Q: The target is a DUF3892 domain-containing protein from Pseudomonas: MPEYWIVKVHYADDHSRIESLLIRRHNLAEEKLVGPYMETSREFVADLIKADAAVFITTSRNADGTKWARGEVVHAVGKDFISTNRNDKTKDNLGELPEFKPR

The starting design is a 94-residue minibinder: MKELRELLNQAQNGQITLDEVKAGLVKLSKEVDDPEIKELMFDVMDYADILTDAYKELEKAGKLGKNTEQYKQNVAQYYEEQGWFIDEVKELLN

Structure prediction before any mutation:
């Protein structure tokens, strides 16, 4: 099952919801992020999690920027929310991730 | 920060190799205190690695030499199409 690490988020203008995410593939054998940065919708991430088709994990850089640290597993909660806390039912919550501007 | 802007312009215009871009960013990132700019510089470094991996297969096939004009133009085009972070760094430097 593929594993993607979420590197940045894009919120709706009012910050009420996550609209899209910037992700990279994690290679388990090499224990590193590989391939390009990809933009995907929150709805698609939630659908893949519910379908048991992919794993999504939050990540952050170490202090000198050279490595990506494994954060928390992302769950689909409620209708189509995504959260690192399985008990959240009515909100998106991936912690503090950098924001990006969609192209 | 003039040096950073010039380095990024050279990368987007295909004037330097991916190795030169990465080496320049490693050096300049040690001189940057702004965490937002520093994060974007790290993202550009990651893109240099991504592009290097993507072009290894073309080099193996003999289709691209690392320092050819075609290689430099393909790098510039890729940064323009996939390099979200270069444009953002340049805006912050203005």
């Amino acid at each position: 099952m593929p594993e993607y690490w979420i590197v940045k988020v894009h919120y709706a203008d009012d910050h009420s919801r996550i609209e899209s995410l910037l992700i990279r593939r994690h290679n388990l054998a090499e224990e590193k992020l590989v391939g390009p940065y990809m933009e995907t919708s929150r709805e698609f991430v939630a659908d893949l999690i519910k379908a048991d088709a992919a794993v999504f994990i939050t990540t952050s850089r170490n202090a000198d920027g050279t490595k990506w640290a494994r954060g928390e597993v992302v769950h689909a909660v409620g209708k189509d929310f995504i959260s690192t806390n399985r008990n959240d039912k009515t909100k998106d919550n991936l912690g503090e991730l950098p924001e990006f501007k969609p192209r | 920060m003039k040096e950073l802007r010039e380095l990024l312009n050279q990368a987007q215009n295909g004037q330097i190799t991916l190795d030169e871009v990465k080496a320049g960013l490693v050096k300049l990132s040690k001189e940057v205190d702004d965490p937002e700019i520093k994060e974007l510089m790290f993202d550009v470094m990651d893109y240099a690695d991504i592009l290097t991996d993507a072009y290894k297969e073309l080099e193996k096939a003999g289709k691209l030499g690392k320092n050819t004009e075609q290689y430099k133009q393909n790098v510039a085009q890729y940064y323009e199409e996939q390099g979200w972070f270069i444009d953002e760094v340049k805006e912050l430097l203005n």

Where do they meet?

A: The site includes the target's basic K8, R24 and R61, its aromatic Y37 and W68, and neighboring loops. Binder helix 3 supplies acidic and hydrophobic side chains, while helix 4 reaches target K8, L22, Y37 and R103. All structures and outcomes here are computed, with no measurements behind them.

Q: Binder E39 forms a salt bridge with target R61, and binder F42 rests against target R61, D64 and G65. Does the design with E39->Y and F42->T bind more tightly than the start?

A: No; predicted binding is far weaker, and no reliable pose emerges. Losing the charge, the ring or both could be responsible.

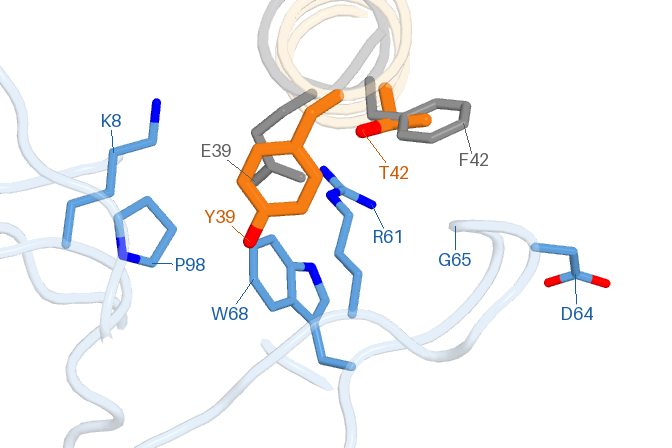
Binder edits E39->Y and F42->T, with old side chains gray, new ones orange, and target residues, including K8, R61, D64 and G65, blue. These views use one predicted model apiece and draw its polar contacts as dashes; a bond that most other predictions lack is treated as absent in the text.

Q: Does E39->A with Q82->N tend to improve or spoil binding? The first removes that salt bridge, and binder Q82 only grazes target R103.

A: It tends to spoil it in the predictions, leaving the binder's placement uncertain. The missing acid is the likelier cause, though neither edit is isolated.

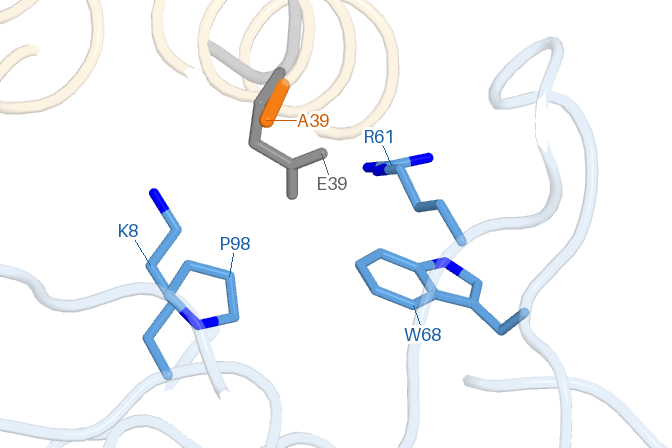
Binder edit E39->A near target K8, R61, W68 and P98.

Q: Binder D46 hydrogen-bonds to target Y37 and W68 and pairs with target R61, while binder Y47 leans on target Y37. Is D46->H with Y47->A an improvement?

A: No, a large predicted regression, without a dependable pose. Removing a polar network and an aromatic neighbor together probably leaves target Y37 poorly held.

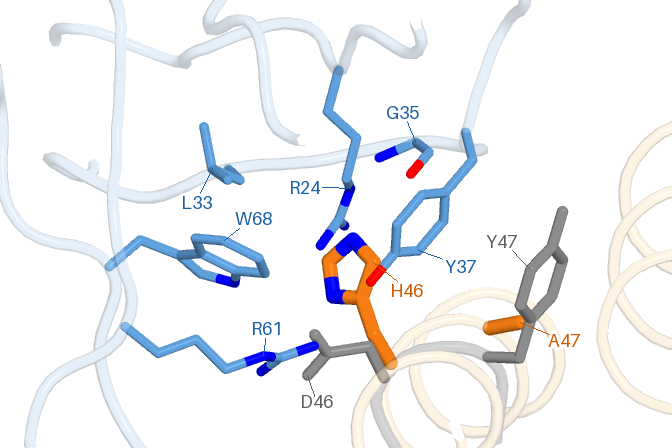
Binder edits D46->H and Y47->A, laid onto the earlier pose, near target Y37, R61 and W68.

Q: Any binding benefit from F42->M with D43->E? Binder F42 lies against the target's D64 loop, and binder D43 bridges target K8 and R61 and hydrogen-bonds to target Y37.

A: None. The pair is a severe predicted liability, and the binder cannot be placed with confidence. Hydrophobicity and charge are conserved, so shape and reach probably matter.

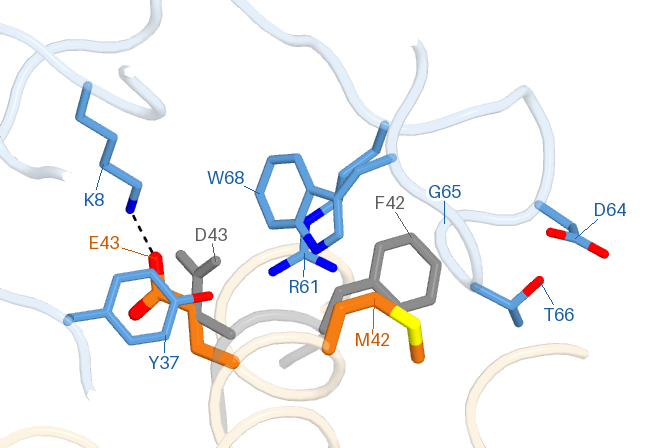
Binder edits F42->M and D43->E near target K8, Y37, R61 and D64.

Q: Tell me whether F42->W with D43->Y, at those same contacts, affects binding.

A: It seems to: predicted binding improves greatly, making this the running best. Binder W42 keeps the old packing and hydrogen-bonds to the backbone of target D64. Binder Y43 hydrogen-bonds to target K8 and lies against target Y37. The pose shifts, with binder E39 switching from target R61 to K8 and binder V26 meeting target T66. Added aromatic packing may outweigh the lost salt bridges.

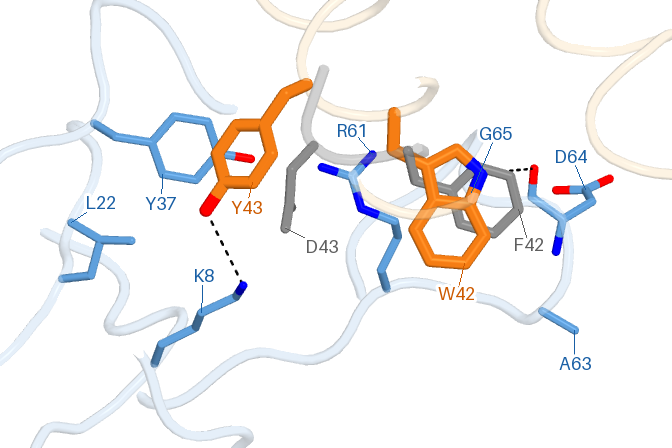
Binder edits F42->W and D43->Y near target K8, Y37, R61 and D64.

Q: Binder M45 now touches target G65, and binder E88 brushes target R103. Does M45->T with E88->Y bind more tightly than the running best?

A: No; computed binding is much weaker, with no trustworthy pose. Short, branched threonine may give up loop packing and suit the helix poorly, but the tyrosine could also contribute.

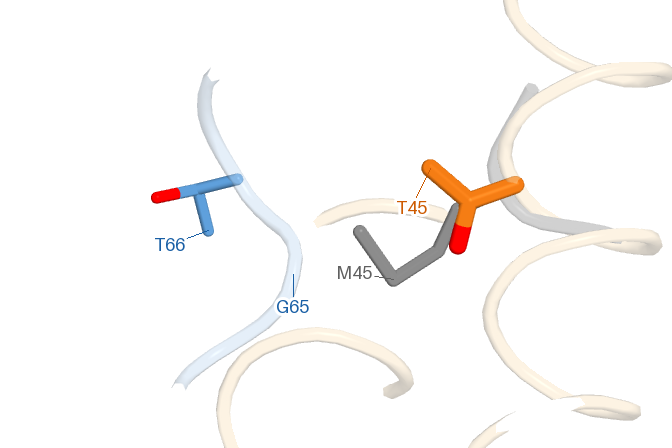
Binder edit M45->T, laid onto the earlier pose, near target G65 and T66.

Q: Binder E39 and D49 form salt bridges with target K8 and K32, respectively. Do E39->Q and D49->N improve or spoil binding?

A: They are predicted to spoil it. Binder Q39 still hydrogen-bonds to target K8, but binder N49 has no lasting partner. Neutral amides probably attract these lysines less than acids do.

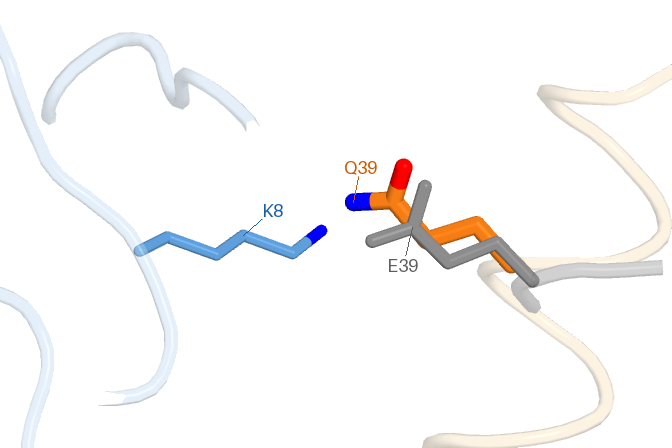
Binder edit E39->Q beside target K8.

Q: Does D53->E with E88->R represent an improvement? Binder D53 pairs with target K32 close to the like-charged target E30, and binder E88 skims target R103.

A: No; modelled binding is about the same, so neither edit is kept. Binder E53 has the same charged neighbors, and binder R88 makes no persistent contact. Position 53 apparently tolerates either acid.

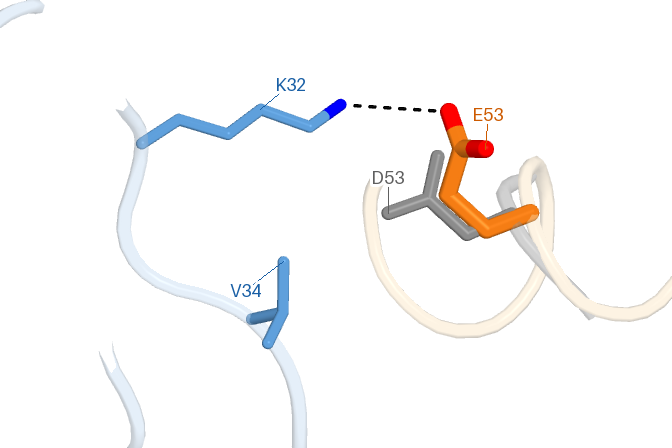
Binder edit D53->E near target K32 and V34.

Q: Any benefit from W42->F with F85->Y? Binder W42 covers target R61, D64 and G65, with that backbone hydrogen bond, while binder F85 currently has no stable contact.

A: Yes, a predicted benefit, and both edits enter the running best. Binder F42 keeps the packing without the hydrogen bond, and binder Y85 just reaches target R103. Binder Y78 now meets target P36, and binder W84 and E88 engage target R103, although the bridge from binder D49 to target K32 goes. Better seating of helix 4 may explain the gain.

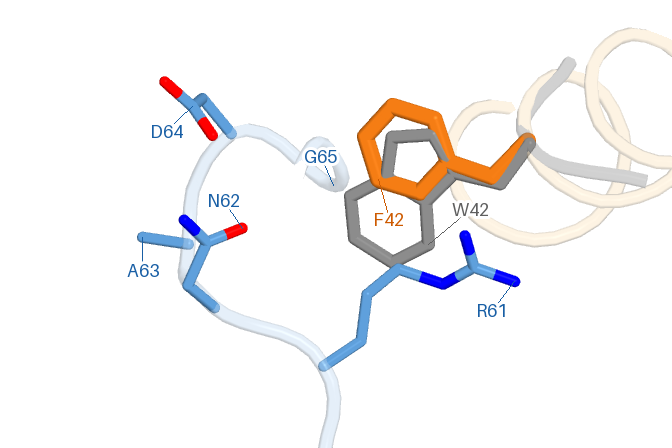
Binder edit W42->F near target R61, D64 and G65.

Q: Binder Y43 contacts target K8 and Y37, while binder K66 sits in a loop with no regular target partner. Tell me whether Y43->D with K66->E affects binding.

A: It seems to: computed binding improves greatly, giving a new running best. Binder D43 again bridges target K8 and R61 and hydrogen-bonds to target Y37, and binder E39 regains target R61. Binder E66 makes no lasting contact, though its charge may suit this basic site. An earlier gain came with removing this aspartate, so its value may depend on the surrounding residues.

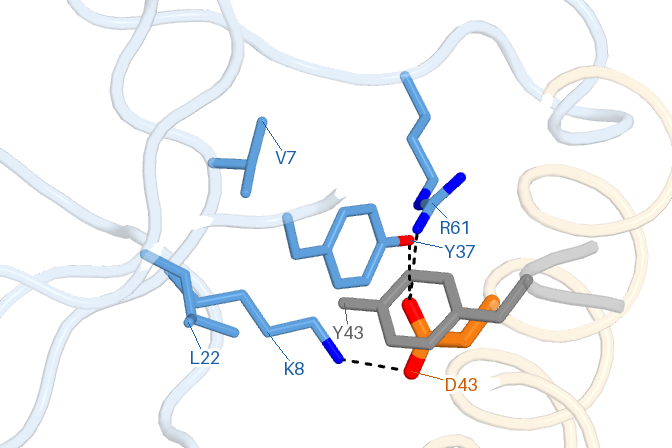
Binder edit Y43->D near target K8, Y37 and R61.

Q: Binder F42 still covers target R61, D64 and G65, and binder Y85 now rests on target Y37. Does F42->E with Y85->L bind more tightly?

A: No; binding is predicted to be far weaker, and the pose is unresolved. An acid near target D64 may be repelled, and both edits remove rings from the interface.

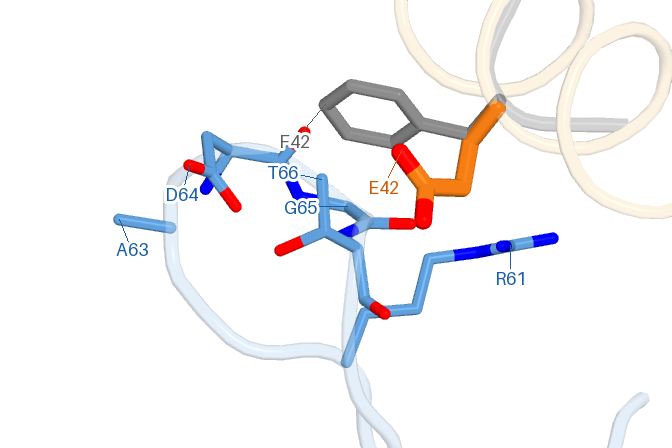
Binder edit F42->E, laid onto the earlier pose, near target R61, D64 and G65.

Q: F42->N replaces that same ring, and E81->A removes a glancing contact with target P36. Do they tend to improve or spoil binding?

A: They tend to spoil predicted binding. Binder N42 touches target R61 and G65 but misses D64, binder A81 has no steady partner, and binder E88 loses its bridge to target R103. Asparagine may cover too little of the loop.

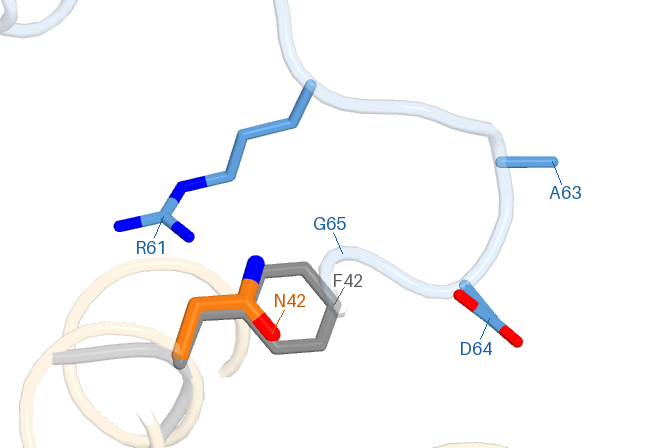
Binder edit F42->N near target R61, D64 and G65.

Q: Is F42->K with I50->H an improvement? Binder F42 lies over target R61 and the adjoining loop, and binder I50 nestles against target R24, G35 and P36.

A: No, a large computed regression, with no credible pose. Lysine may be repelled by target R61, and polar histidine may fit poorly where isoleucine sat.

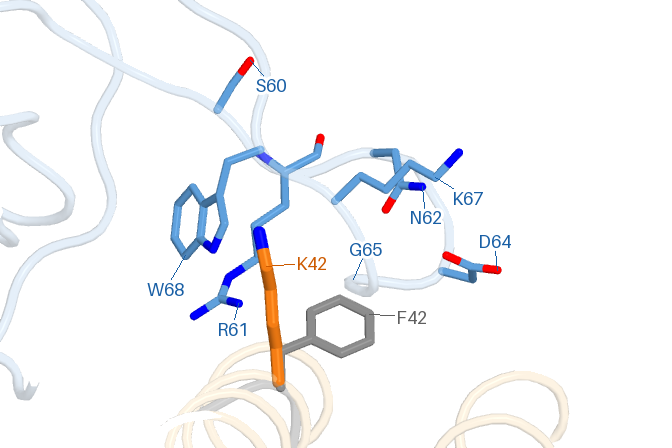
Binder edit F42->K, laid onto the earlier pose, near target R61, D64, G65 and W68.

Q: Binder K22 grazes target T66. Binder Y47 lies against target P36 and Y37 and hydrogen-bonds to the latter's backbone. Any benefit from K22->H with Y47->A?

A: None. It's a major liability in the predictions. Binder H22 keeps the faint contact, but binder A47 loses its hold, and binder D46 no longer presses against target W68. The missing tyrosine is the likelier cause, since alanine replaces neither its ring nor its hydroxyl.

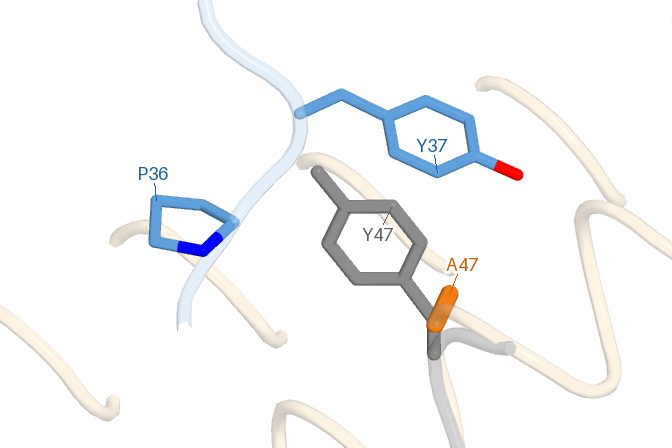
Binder edit Y47->A beside target P36 and Y37.

Q: Tell me whether D43->E with Y47->W affects binding. Binder D43 links target K8, R61 and Y37, and binder Y47 holds target P36 and Y37.

A: It seems to: modelled binding weakens sharply. Binder E43 retains only the bridge to target K8, while binder W47 keeps the packing but loses the backbone hydrogen bond. A new bridge from binder E81 to target R103 does not compensate. Both larger side chains probably misplace their polar groups.

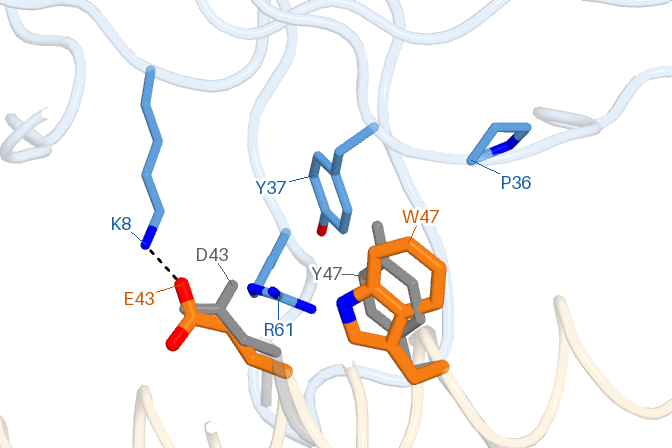
Binder edits D43->E and Y47->W near target K8, P36, Y37 and R61.

Q: Binder F42 spans target R61, D64 and G65, and binder D53 pairs with target K32. Does F42->M with D53->F bind more tightly than the running best?

A: No; expected binding is far weaker. Binder M42 misses target D64, and binder F53 trades the salt bridge for contact with target E30 and V34. Flexible methionine may substitute poorly for a flat ring, and the lost charge pair may add to the cost.

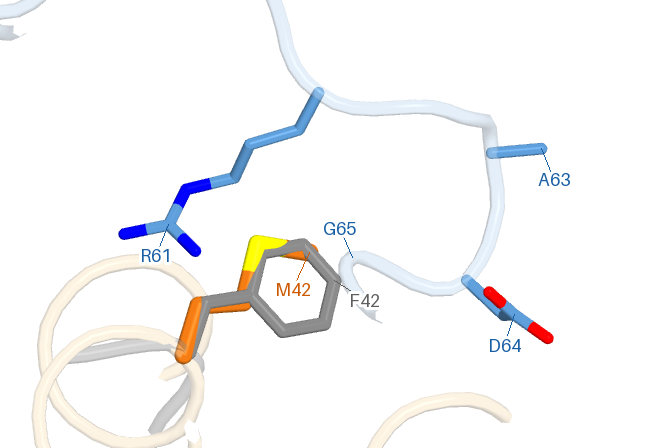
Binder edit F42->M near target R61, D64 and G65.

Q: Binder L51 has no consistent target contact, and binder W84 lies along target R103. Do L51->I and W84->Y improve or spoil binding?

A: They seem to do neither in the predictions, so the running best stands. Binder I51 stays off the interface and binder Y84 still meets target R103, although binder E88 loses its bridge there. Either ring apparently serves against the arginine.

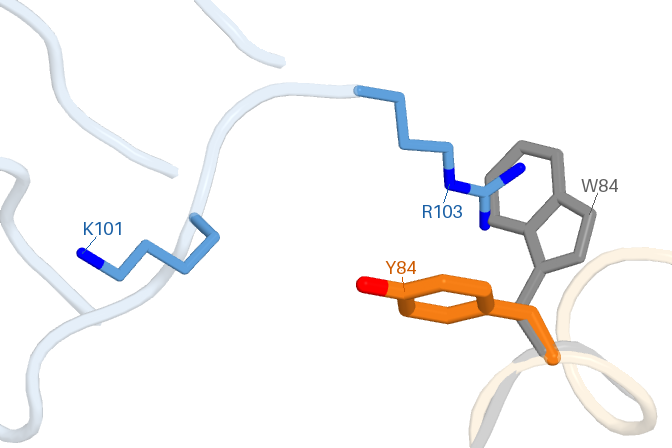
Binder edit W84->Y near target K101 and R103.

Q: Binder D46 engages target Y37, R61 and W68, and binder I50 fits against target R24, G35 and P36. Does D46->N with I50->L represent an improvement?

A: No, a large predicted regression, in a different pose. Binder N46 hydrogen-bonds to target K32, and binder L50 meets target E30, K32 and V34. The acid's charge, isoleucine's shape or both probably keep helix 3 in register.

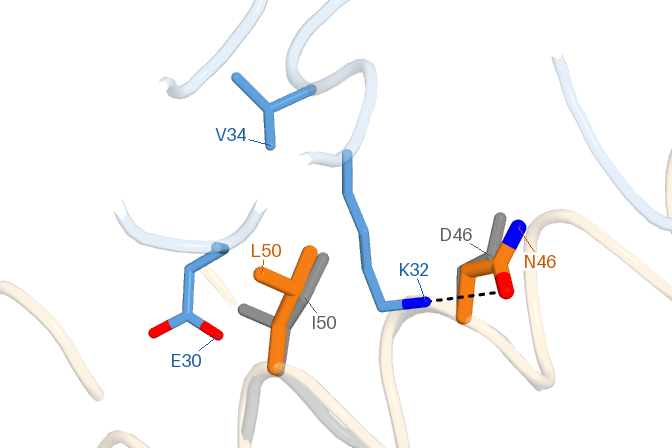
Binder edits D46->N and I50->L, with the old binder laid onto the new pose, near target E30, K32 and V34.

Q: Which design is best overall?

A: The one produced by Y43->D with K66->E: MKELRELLNQAQNGQITLDEVKAGLVKLSKEVDDPEIKELMFDVMDYADILTDAYKELEKAGKLGENTEQYKQNVAQYYEEQGWYIDEVKELLN

It has a confident modelled interface and is predicted to bind far better than the start. Binder positions 42 and 43 have reverted, leaving only K66->E and F85->Y. The contacts do not readily explain so large a gain, and neither edit appears alone.

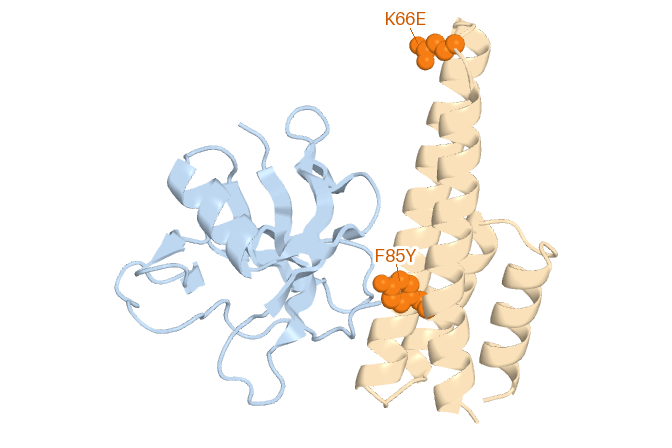
The final complex, with the target pale blue, the binder pale orange and the side chains changed by K66->E and F85->Y as orange spheres.

Q: What does this target want from a binder?

A: The predictions favor a helix with acids facing target K8 and R61: glutamate at binder position 39 and short aspartates at 43 and 46, which also hydrogen-bond to target Y37. Tyrosine at 43 is accommodated in a shifted pose. Alongside these, they favor phenylalanine or tryptophan at 42 over the target's D64 loop, tyrosine at 47 against target P36 and Y37, isoleucine at 50, and either acid at 53 for target K32.

On binder helix 4, they favor tyrosines at 78 and 85 and accept tryptophan or tyrosine at 84 against target R103. They disfavor designs with a nonaromatic residue at 42, glutamate at 43, a neutral residue at 39 or 46, or replacements at 47 and 50, though each of these lessons rests on paired edits.